Mutating a minibinder against an Aureimonas thioesterase domain-containing protein

The target is a thioesterase domain-containing protein from Aureimonas.

Target sequence: MFADEEGWHPMPDDGFIGHVGPIFVKHEGSVTLYGFLTEGKHRNTRGAVQGGMLMTFADRAMGQSIRDTFGPQPIATIQFDMHFVSRCGIDEVVTTRPQIVRSTASIVFMECELMAGNRTIATAKGIWKRLGSNPAP

Starting binder sequence: SKLADLIQQVGRAVHNSGNDEFMDAFADFMDAHEKNIGDPEFYKAGVVYLEKFLEKAEAYIAAQ

The two are predicted to dock like this:
């Protein structure tokens, strides 16, 4: 599913993200993809993936995409919304390709779609502040 | 606070507008806000500014 020979690598998360992960990353030129496998630990009482897990995944992916683009640095979430579009079951591969909508000296507008195969299961938008000490060269 | 609530509302409206000028103006406000944390005169002016900004952004969206 997330094969190393296809360019997928687990992200080195611990704590909460490590427990609900692993989350995988794949770099394809200028595009970065993120993914995870939905498992029983992610299920809600109705057997679908918890909306909070989808939010956690999107936030982790967009945040890392900012750090990959602008360099490692602390970032703070200003605003984050998710629309839950369709049900996501267990044993599904969920992926996303975050996009920068606009960036300024310190503010980044991001969005992404969460996909299970060809099905859009959620969309996310957010605004982050970069807290780095130096602007990019 | 009222300012914090407006920041959330304006940020969402500006993002949804797709308007680069609005996104840049919002970012400028956020930079000014960071430089003026705890200043009551900034708070008063910021609330008024963001209320007008929200109306403008919503009107733009409705006209699309």
């Amino acid at each position: 599913m997330f094969a190393d020979e296809e360019g997928w690598h687990p992200m080195p998360d611990d704590g909460f993200i490590g427990h609900v992960g692993p989350i995988f990353v794949k770099h394809e030129g200028s595009v970065t993809l993120y993914g995870f496998l939905t498992e029983g630990k992610h299920r809600n009482t109705r057997g679908a993936v918890q909306g909070g897990m989808l939010m956690t995944f999107a936030d982790r992916a967009m945040g890392q995409s900012i750090r990959d683009t602008f360099g490692p640095q602390p970032i703070a979430t200003i605003q984050f919304d998710m629309h839950f579009v369709s049900r996501c079951g267990i044993d599904e591969v969920v992926t996303t390709r975050p996009q920068i909508v606009r960036s300024t000296a310190s503010i980044v507008f991001m969005e992404c779609e969460l996909m299970a195969g060809n099905r859009t299961i959620a969309t996310a938008k957010g605004i982050w502040k970069r807290l780095g000490s130096n602007p990019a060269p | 606070s009222k300012l914090a609530d407006l920041i959330q509302q304006v940020g969402r409206a500006v993002h949804n507008s797709g308007n680069d000028e609005f996104m840049d103006a919002f970012a400028d406000f956020m930079d000014a806000h960071e430089k003026n944390i705890g200043d009551p005169e900034f708070y008063k002016a910021g609330v008024v500014y963001l209320e007008k900004f929200l109306e403008k952004a919503e009107a733009y969206i409705a006209a699309q």

All structures and outcomes here are computed predictions, and none has been checked by experiment.

1. The starting binder is the first incumbent, the best design so far, on which the next is built. Its Asp20, in helix 2, rests against target Arg102 and forms a salt bridge with it. Does mutating aspartate 20 to glutamate sacrifice binding strength? Result: No, predicted strength is about the same, and the incumbent stays. Glu20 makes the same contacts, probably because the flexible arginine accommodates either length of acid.

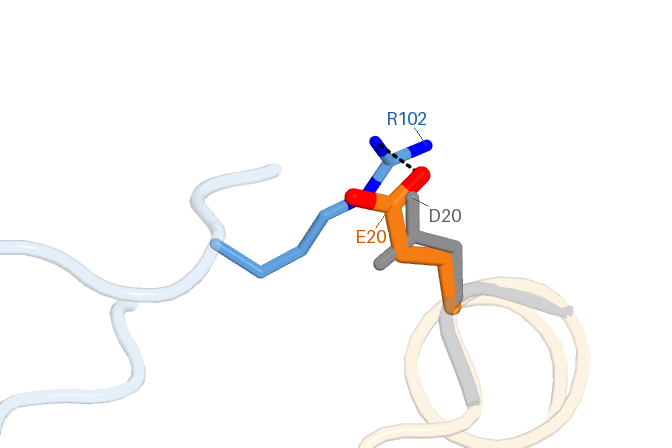
Aspartate 20 to glutamate beside target Arg102, with the old side chain gray, the new one orange and the target blue. Only one of the repeated predictions is pictured each time, with dashes for its possible hydrogen bonds; only those that persist from model to model count as bonds in the text.

2. Binder Met23, in helix 2, lies against target Val101, Arg102 and Phe109. How does methionine 23 to glutamine affect recognition of the target? Result: Predicted recognition suffers greatly. Gln23 keeps only the contact with Phe109. A polar amide is probably a poor substitute for methionine on this largely nonpolar patch.

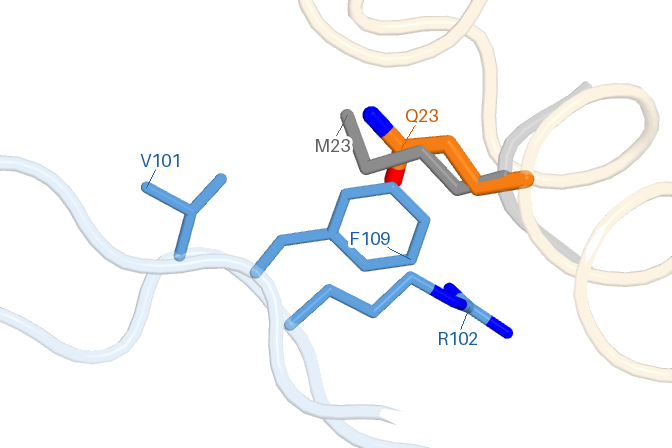
Methionine 23 to glutamine, with target Val101, Arg102 and Phe109.

3. Binder Asn16, in helix 1, hydrogen-bonds to target Lys125; binder Asp20 and Asp24 pair with target Arg102; binder Lys52, in helix 3, makes no lasting contact. Do asparagine 16 to alanine, aspartate 20 to glutamate, aspartate 24 to glutamate and lysine 52 to asparagine together raise, lower or preserve binding? Result: They lower predicted binding sharply. Ala16 loses the hydrogen bond, and Glu24 trades its salt bridge for contact with target Thr104, while Glu20 stays paired. These losses, with reduced packing by binder Met23 and Glu34, may outweigh new contacts with target Gln79.

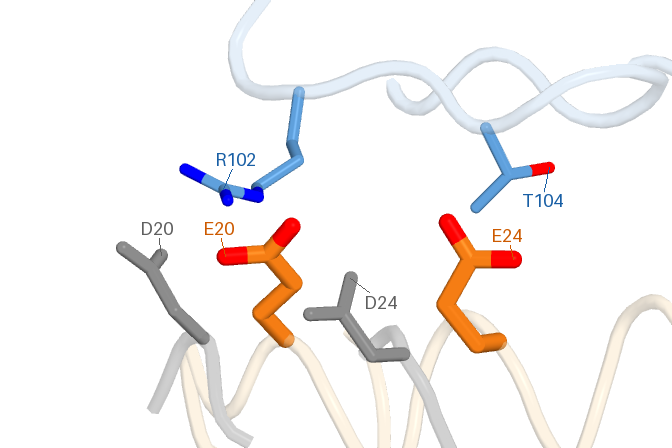
Aspartates 20 and 24 to glutamate, with target Arg102 and Thr104.

4. Binder Ile7 grazes target Ile78, and binder Met23 covers the nonpolar patch. Further along helix 2, Asp31 and Glu34 pair with target Lys129, and Asp31 hydrogen-bonds to target Ser106. What do isoleucine 7 to alanine, methionine 23 to valine, aspartate 31 to asparagine and glutamate 34 to isoleucine do to affinity? Result: They greatly lower predicted affinity, and no reliable bound structure emerges. Removing both acidic partners of Lys129 is one plausible cause.

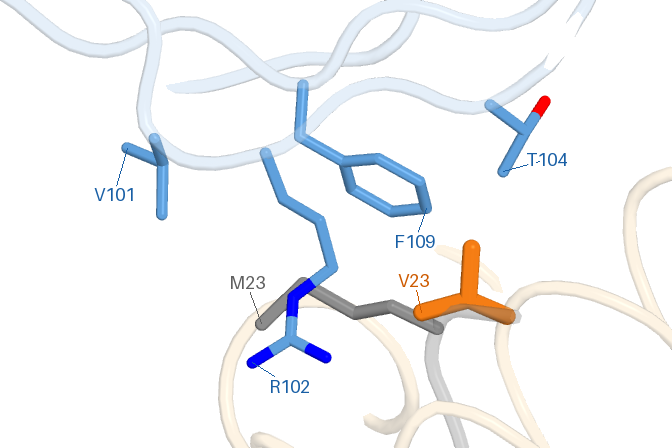
Methionine 23 to valine, with target Val101, Arg102, Thr104 and Phe109.

5. Binder His15, in helix 1, sits against target Phe109, Lys125 and Gly126, while binder Asp20, Asp24 and Asp31 form salt bridges. With histidine 15 to tyrosine, aspartate 20 to glutamine, aspartate 24 to serine and aspartate 31 to glutamate, does the binder hold on as well as before? Result: No, it is predicted to hold far less well, and its placement is uncertain. Target Arg102 loses both acidic partners, so the tyrosine need not be responsible.

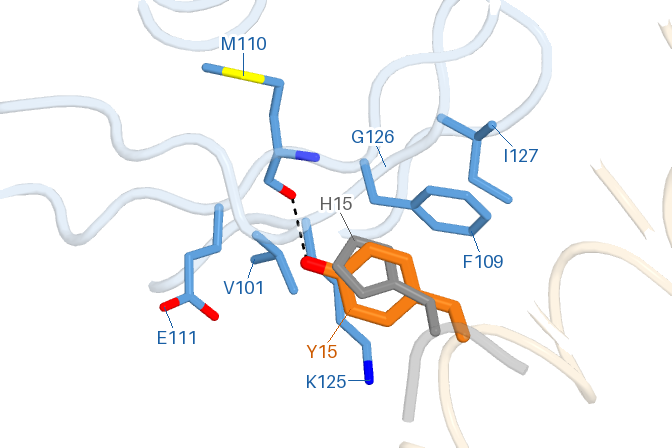
Histidine 15 to tyrosine, with target residues including Phe109, Lys125 and Gly126.

6. Binder Val14 and Met23 touch target Phe109, and binder Asp20 and Asp24 engage target Arg102. Compared with the incumbent, do valine 14 to methionine, aspartate 20 to glutamate, methionine 23 to leucine and aspartate 24 to glutamate improve binding? Result: No, predicted binding declines steeply, leaving no dependable contacts to read. Every mutation conserves charge or nonpolar character, which suggests that side-chain length and shape matter too.

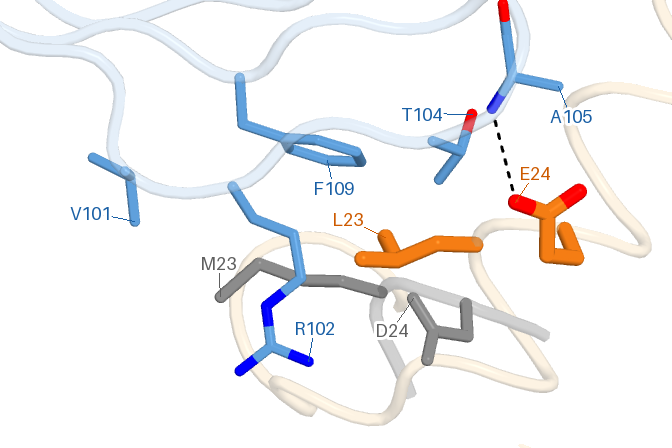
Methionine 23 to leucine and aspartate 24 to glutamate, near target Val101, Arg102, Thr104 and Phe109.

7. Binder Gln8, in helix 1, hydrogen-bonds to the backbone of target Ile78 and touches target Gln79. Binder Val14, Asn16 and Asp24 meet target Phe109, Lys125 and Arg102, respectively. Do glutamine 8 to arginine, valine 14 to isoleucine, asparagine 16 to alanine and aspartate 24 to glutamate sacrifice binding strength? Result: Yes, much predicted strength is sacrificed. The binder cannot be placed reliably, perhaps because helix 1 gives up the amides whose hydrogen bonds align it.

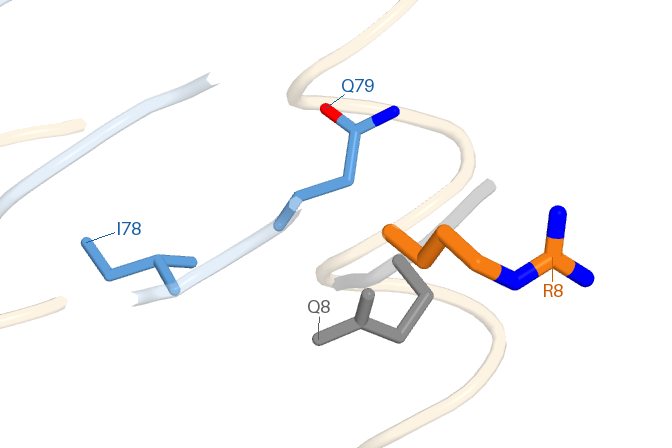
Glutamine 8 to arginine, with target Ile78 and Gln79.

8. Binder His15 and Met23 lean on target Phe109, while binder Asp20 and Glu34 pair with target Arg102 and Lys129. How do histidine 15 to glutamate, aspartate 20 to arginine, methionine 23 to glutamine and glutamate 34 to lysine affect recognition? Result: Predicted recognition suffers severely, with no trustworthy binding arrangement. Gln23 is already costly alone, and the charge reversals probably add repulsion from the target's basic residues.

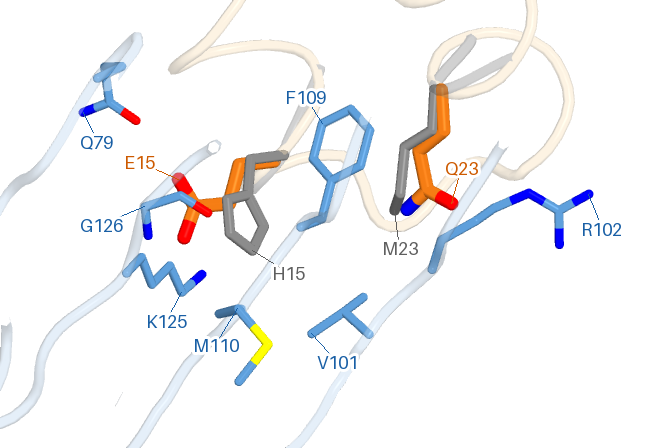
Histidine 15 to glutamate and methionine 23 to glutamine, overlaid on the incumbent's pose near target Val101, Arg102, Phe109 and Lys125.

9. Binder Phe26, in helix 2, presses against target Phe109 and Ile127; binder Asp20, Met23 and Asp24 all contact target Arg102. Do aspartate 20 to glutamate, methionine 23 to isoleucine, aspartate 24 to alanine and phenylalanine 26 to tryptophan raise, lower or preserve binding? Result: They lower predicted binding greatly, and the new contacts are uncertain. Alanine cannot form a salt bridge, and the branched isoleucine or larger tryptophan may fit poorly.

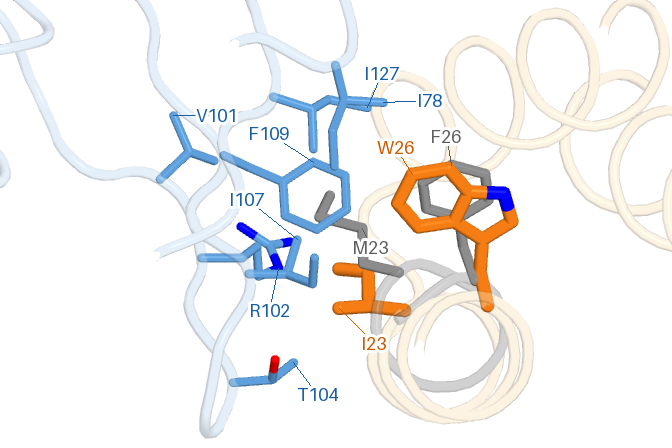
Methionine 23 to isoleucine and phenylalanine 26 to tryptophan, near target Arg102, Phe109 and Ile127.

10. Binder Gln8 bonds to the target backbone, binder Gly11 just reaches target Ile127, and binder Val14 and Phe26 contact target Phe109. What do glutamine 8 to leucine, glycine 11 to alanine, valine 14 to glutamate and phenylalanine 26 to tyrosine do to affinity? Result: They lower computed affinity sharply, and no convincing complex forms. Leucine's side chain cannot hydrogen-bond, and burying glutamate against an aromatic ring is probably costly.

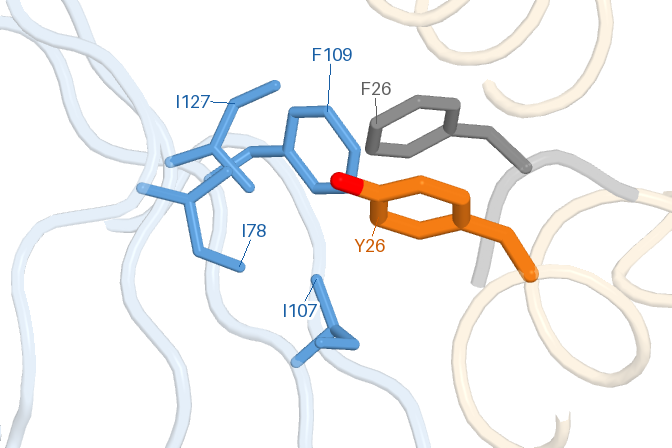
Phenylalanine 26 to tyrosine, with target Ile78, Ile107, Phe109 and Ile127.

11. Binder Glu34 lies along target Lys129 and forms a salt bridge with it. With glutamate 34 to lysine, does the binder hold on as well as before? Result: No, its predicted hold is far weaker, and its position becomes uncertain. This single mutation probably turns attraction to Lys129 into repulsion.

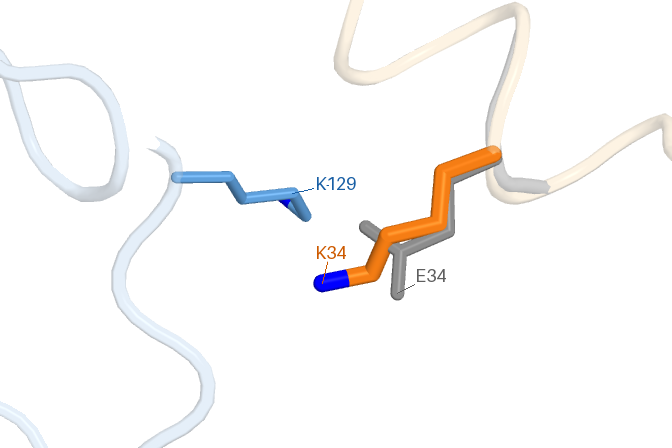
Glutamate 34 to lysine, overlaid on the incumbent's pose beside target Lys129.

12. Binder Ala27, in helix 2, nestles against target Thr104 and Ile107. Compared with the incumbent, does alanine 27 to glutamine improve binding? Result: No, predicted binding declines greatly, without a reliable bound structure. The helix probably comes so close to the target here that a methyl group fits where a long polar side chain cannot.

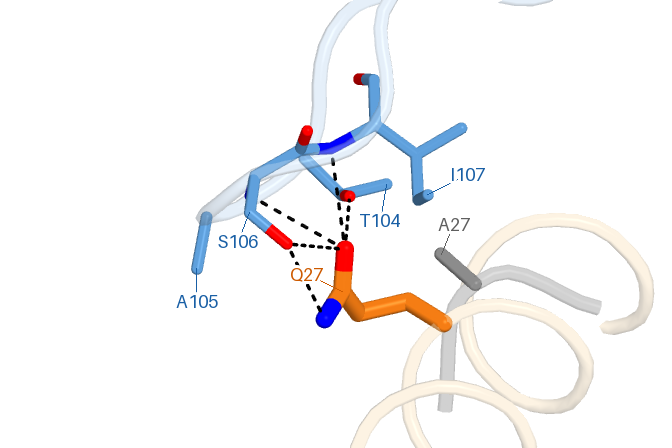
Alanine 27 to glutamine, with target Thr104, Ala105, Ser106 and Ile107.

13. Binder Arg12, in helix 1, forms a salt bridge with target Asp81. Does arginine 12 to lysine sacrifice binding strength? Result: No, predicted strength improves, and this design becomes the incumbent. Lys12 keeps the positive charge but loses the salt bridge, only brushing target Gln79 and Asp81. The contacts do not explain the gain.

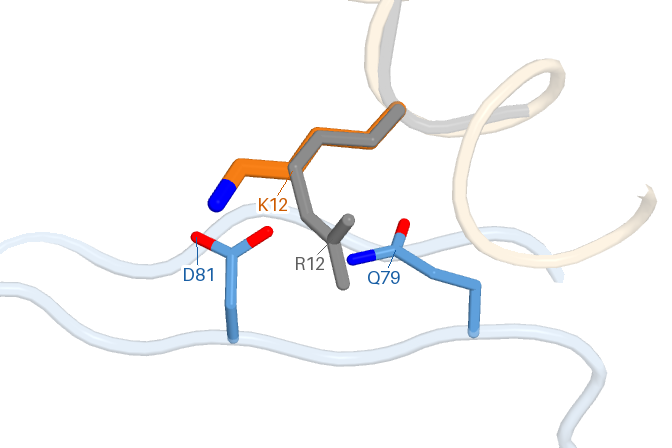
Arginine 12 to lysine, with target Gln79 and Asp81.

14. With Lys12 carried forward, binder Asp20 still rests against target Arg102 in a salt bridge. How does aspartate 20 to glutamate affect recognition now? Result: Predicted recognition looks essentially the same, so the incumbent keeps aspartate. Glu20 again preserves the contacts, suggesting that charge matters more than length here.

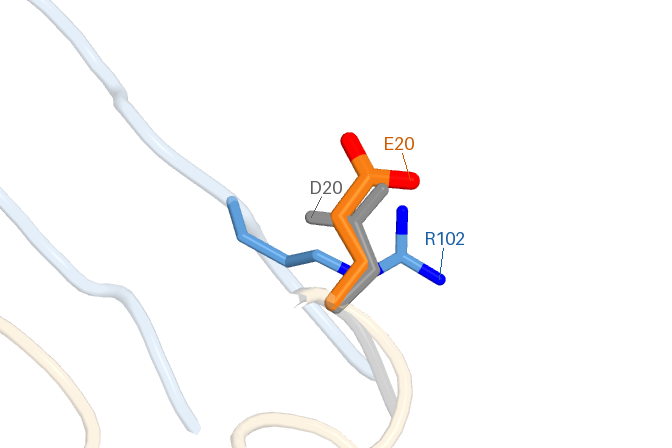
Aspartate 20 to glutamate, with target Arg102.

15. Binder Gly11 skims target Ile127, and binder Lys12 skims target Gln79 and Asp81. Binder Met23 covers the nonpolar patch, and its neighbour Asp24 pairs with target Arg102. Do glycine 11 to proline, lysine 12 to arginine, methionine 23 to arginine and aspartate 24 to glutamate raise, lower or preserve binding? Result: They lower predicted binding steeply, leaving the interface unresolved. Besides the undoing of the lysine gain, proline may distort helix 1, and binder Arg23 may repel target Arg102.

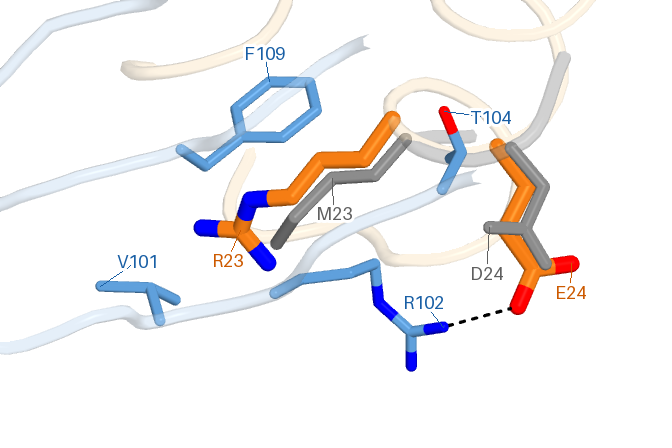
Methionine 23 to arginine and aspartate 24 to glutamate, with target Val101, Arg102, Thr104 and Phe109.

16. Binder Phe26 touches target Ile127, binder Ala27 meets target Thr104 and Ile107, and binder Asp31 and Glu34 pair with target Lys129. What do phenylalanine 26 to methionine, alanine 27 to leucine, aspartate 31 to glutamate and glutamate 34 to leucine do to affinity? Result: They greatly lower predicted affinity, and no placement is dependable. Crowding at position 27 would agree with design 12, though the other mutations may contribute.

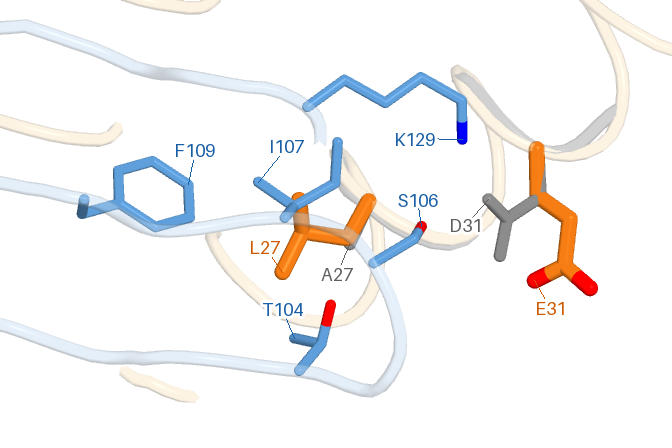
Alanine 27 to leucine and aspartate 31 to glutamate, overlaid on the incumbent's pose near target Thr104, Ser106, Ile107 and Lys129.

17. Binder His15 contacts target Phe109, Lys125 and Gly126; binder Asp20 and Glu34 pair with target Arg102 and Lys129; binder His33 has no steady target partner. With histidine 15 to phenylalanine, aspartate 20 to glutamate, histidine 33 to leucine and glutamate 34 to tyrosine, does the binder hold on as well as before? Result: Yes, it is predicted to hold even better, and all four mutations join the incumbent. Phe15 keeps histidine's contacts and adds target Val101 and Met110. Tyr34 gives up the salt bridge but lies against target Lys129 and Leu131. Glu20 stays paired, and Leu33 makes no lasting contact. Elsewhere, binder Phe26 gains target Ile78, while binder Met23 loses Val101. Broader nonpolar packing by the new aromatic rings is the likely benefit, although neither is tested alone.

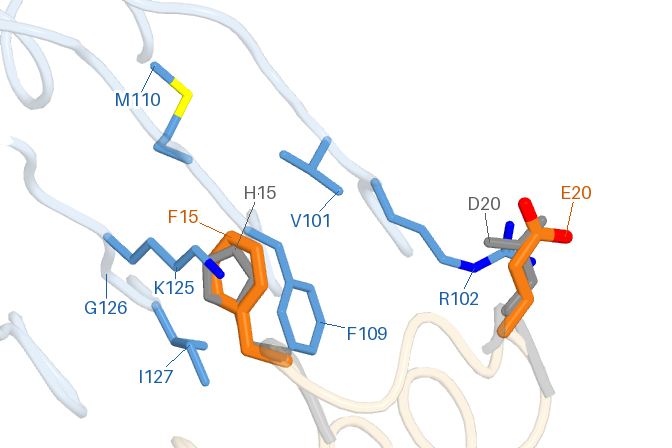
Histidine 15 to phenylalanine and aspartate 20 to glutamate, near target Val101, Arg102, Phe109, Met110 and Lys125.

18. Binder Phe15 covers the patch around target Phe109, and binder Tyr34 meets target Lys129 and Leu131. Binder Ile37, in a loop, and Val47, in helix 3, make no lasting target contact. Compared with the incumbent, do phenylalanine 15 to histidine, tyrosine 34 to glutamate, isoleucine 37 to glutamate and valine 47 to isoleucine improve binding? Result: No, predicted binding declines. His15 loses target Val101 and Met110, and Glu34 regains its salt bridge but loses tyrosine's packing. Added contacts from binder Met23 and Met30 apparently do not compensate. This supports the aromatic pair's value, though the other mutations cloud the comparison.

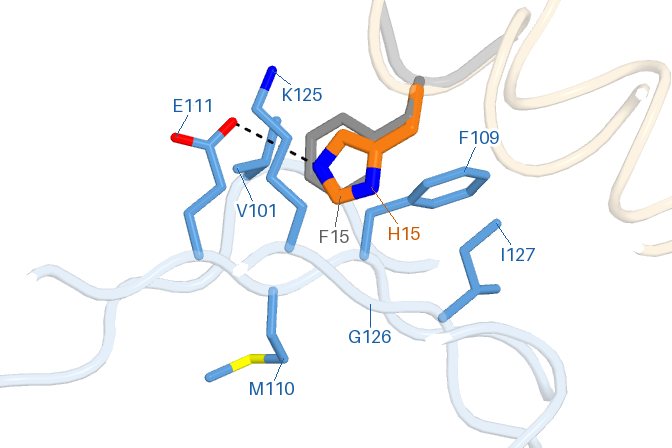
Phenylalanine 15 to histidine, near target Val101, Phe109, Met110, Lys125 and Gly126.

19. Binder Gln8 bonds to the backbone of target Ile78, and binder Lys12 lightly touches target Gln79, Asp81 and His83. Binder Met23 meets target Arg102 and Phe109, and binder Ala27 meets target Thr104 and Ile107. Do glutamine 8 to leucine, lysine 12 to glutamate, methionine 23 to leucine and alanine 27 to isoleucine sacrifice binding strength? Result: Yes, predicted strength falls a long way, with no credible bound arrangement. A lost hydrogen bond, repulsion from Asp81 and crowding at binder position 27 could all contribute.

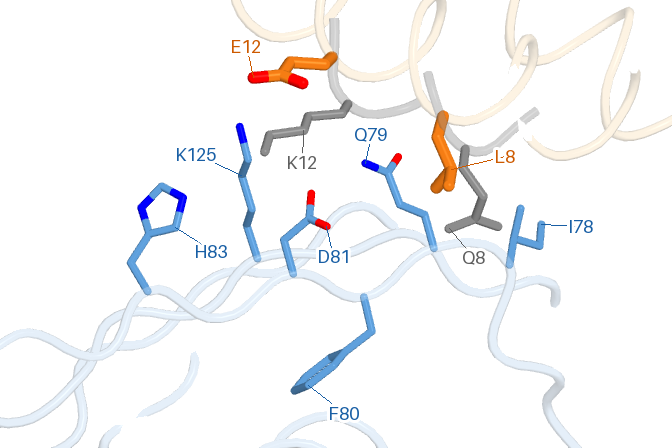
Glutamine 8 to leucine and lysine 12 to glutamate, near target Ile78, Gln79, Asp81 and His83.

The best binder overall is design 17, which carries arginine 12 to lysine, histidine 15 to phenylalanine, aspartate 20 to glutamate, histidine 33 to leucine and glutamate 34 to tyrosine. It is predicted to bind far better than the starting binder, and its interface is modelled with confidence.

Final binder sequence: SKLADLIQQVGKAVFNSGNEEFMDAFADFMDALYKNIGDPEFYKAGVVYLEKFLEKAEAYIAAQ

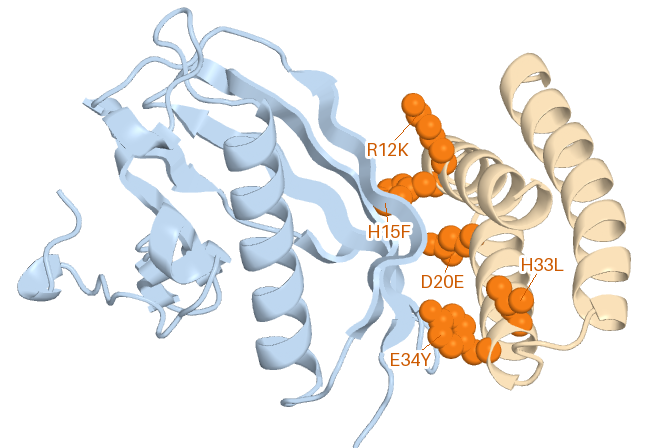
The whole final complex, with the target pale blue, the binder pale orange and the side chains that differ from the start as orange spheres.

The predictions favor two helices laying nonpolar side chains across the target's strands. Binder Phe15 and Met23 cover the region around target Phe109, while binder Phe26 and Met30 meet target Ile78, with Phe26 also reaching target Ile127. Aromatic rings at binder positions 15 and 34 are favored as a pair. Single mutations support methionine over glutamine at 23, small alanine over glutamine at 27, and lysine over arginine at 12, the last for reasons the contacts do not reveal.

Around that core, the favored designs offer acids to the target's basic residues. Target Arg102 takes either acid at binder position 20, together with binder Asp24, and target Lys129 and Ser106 take binder Asp31. The amides of binder Gln8 and Asn16 supply hydrogen bonds to the backbone of target Ile78 and to target Lys125.

The clearest things to avoid in the binder are glutamine at 23 or 27 and lysine at 34. Other replacements for Met23, bulky residues at 27, and changes to Gln8, Gly11, Val14, Asn16, Asp24, Phe26 or Asp31 also accompany much weaker predicted binding, but only in combinations, so their individual costs remain unknown.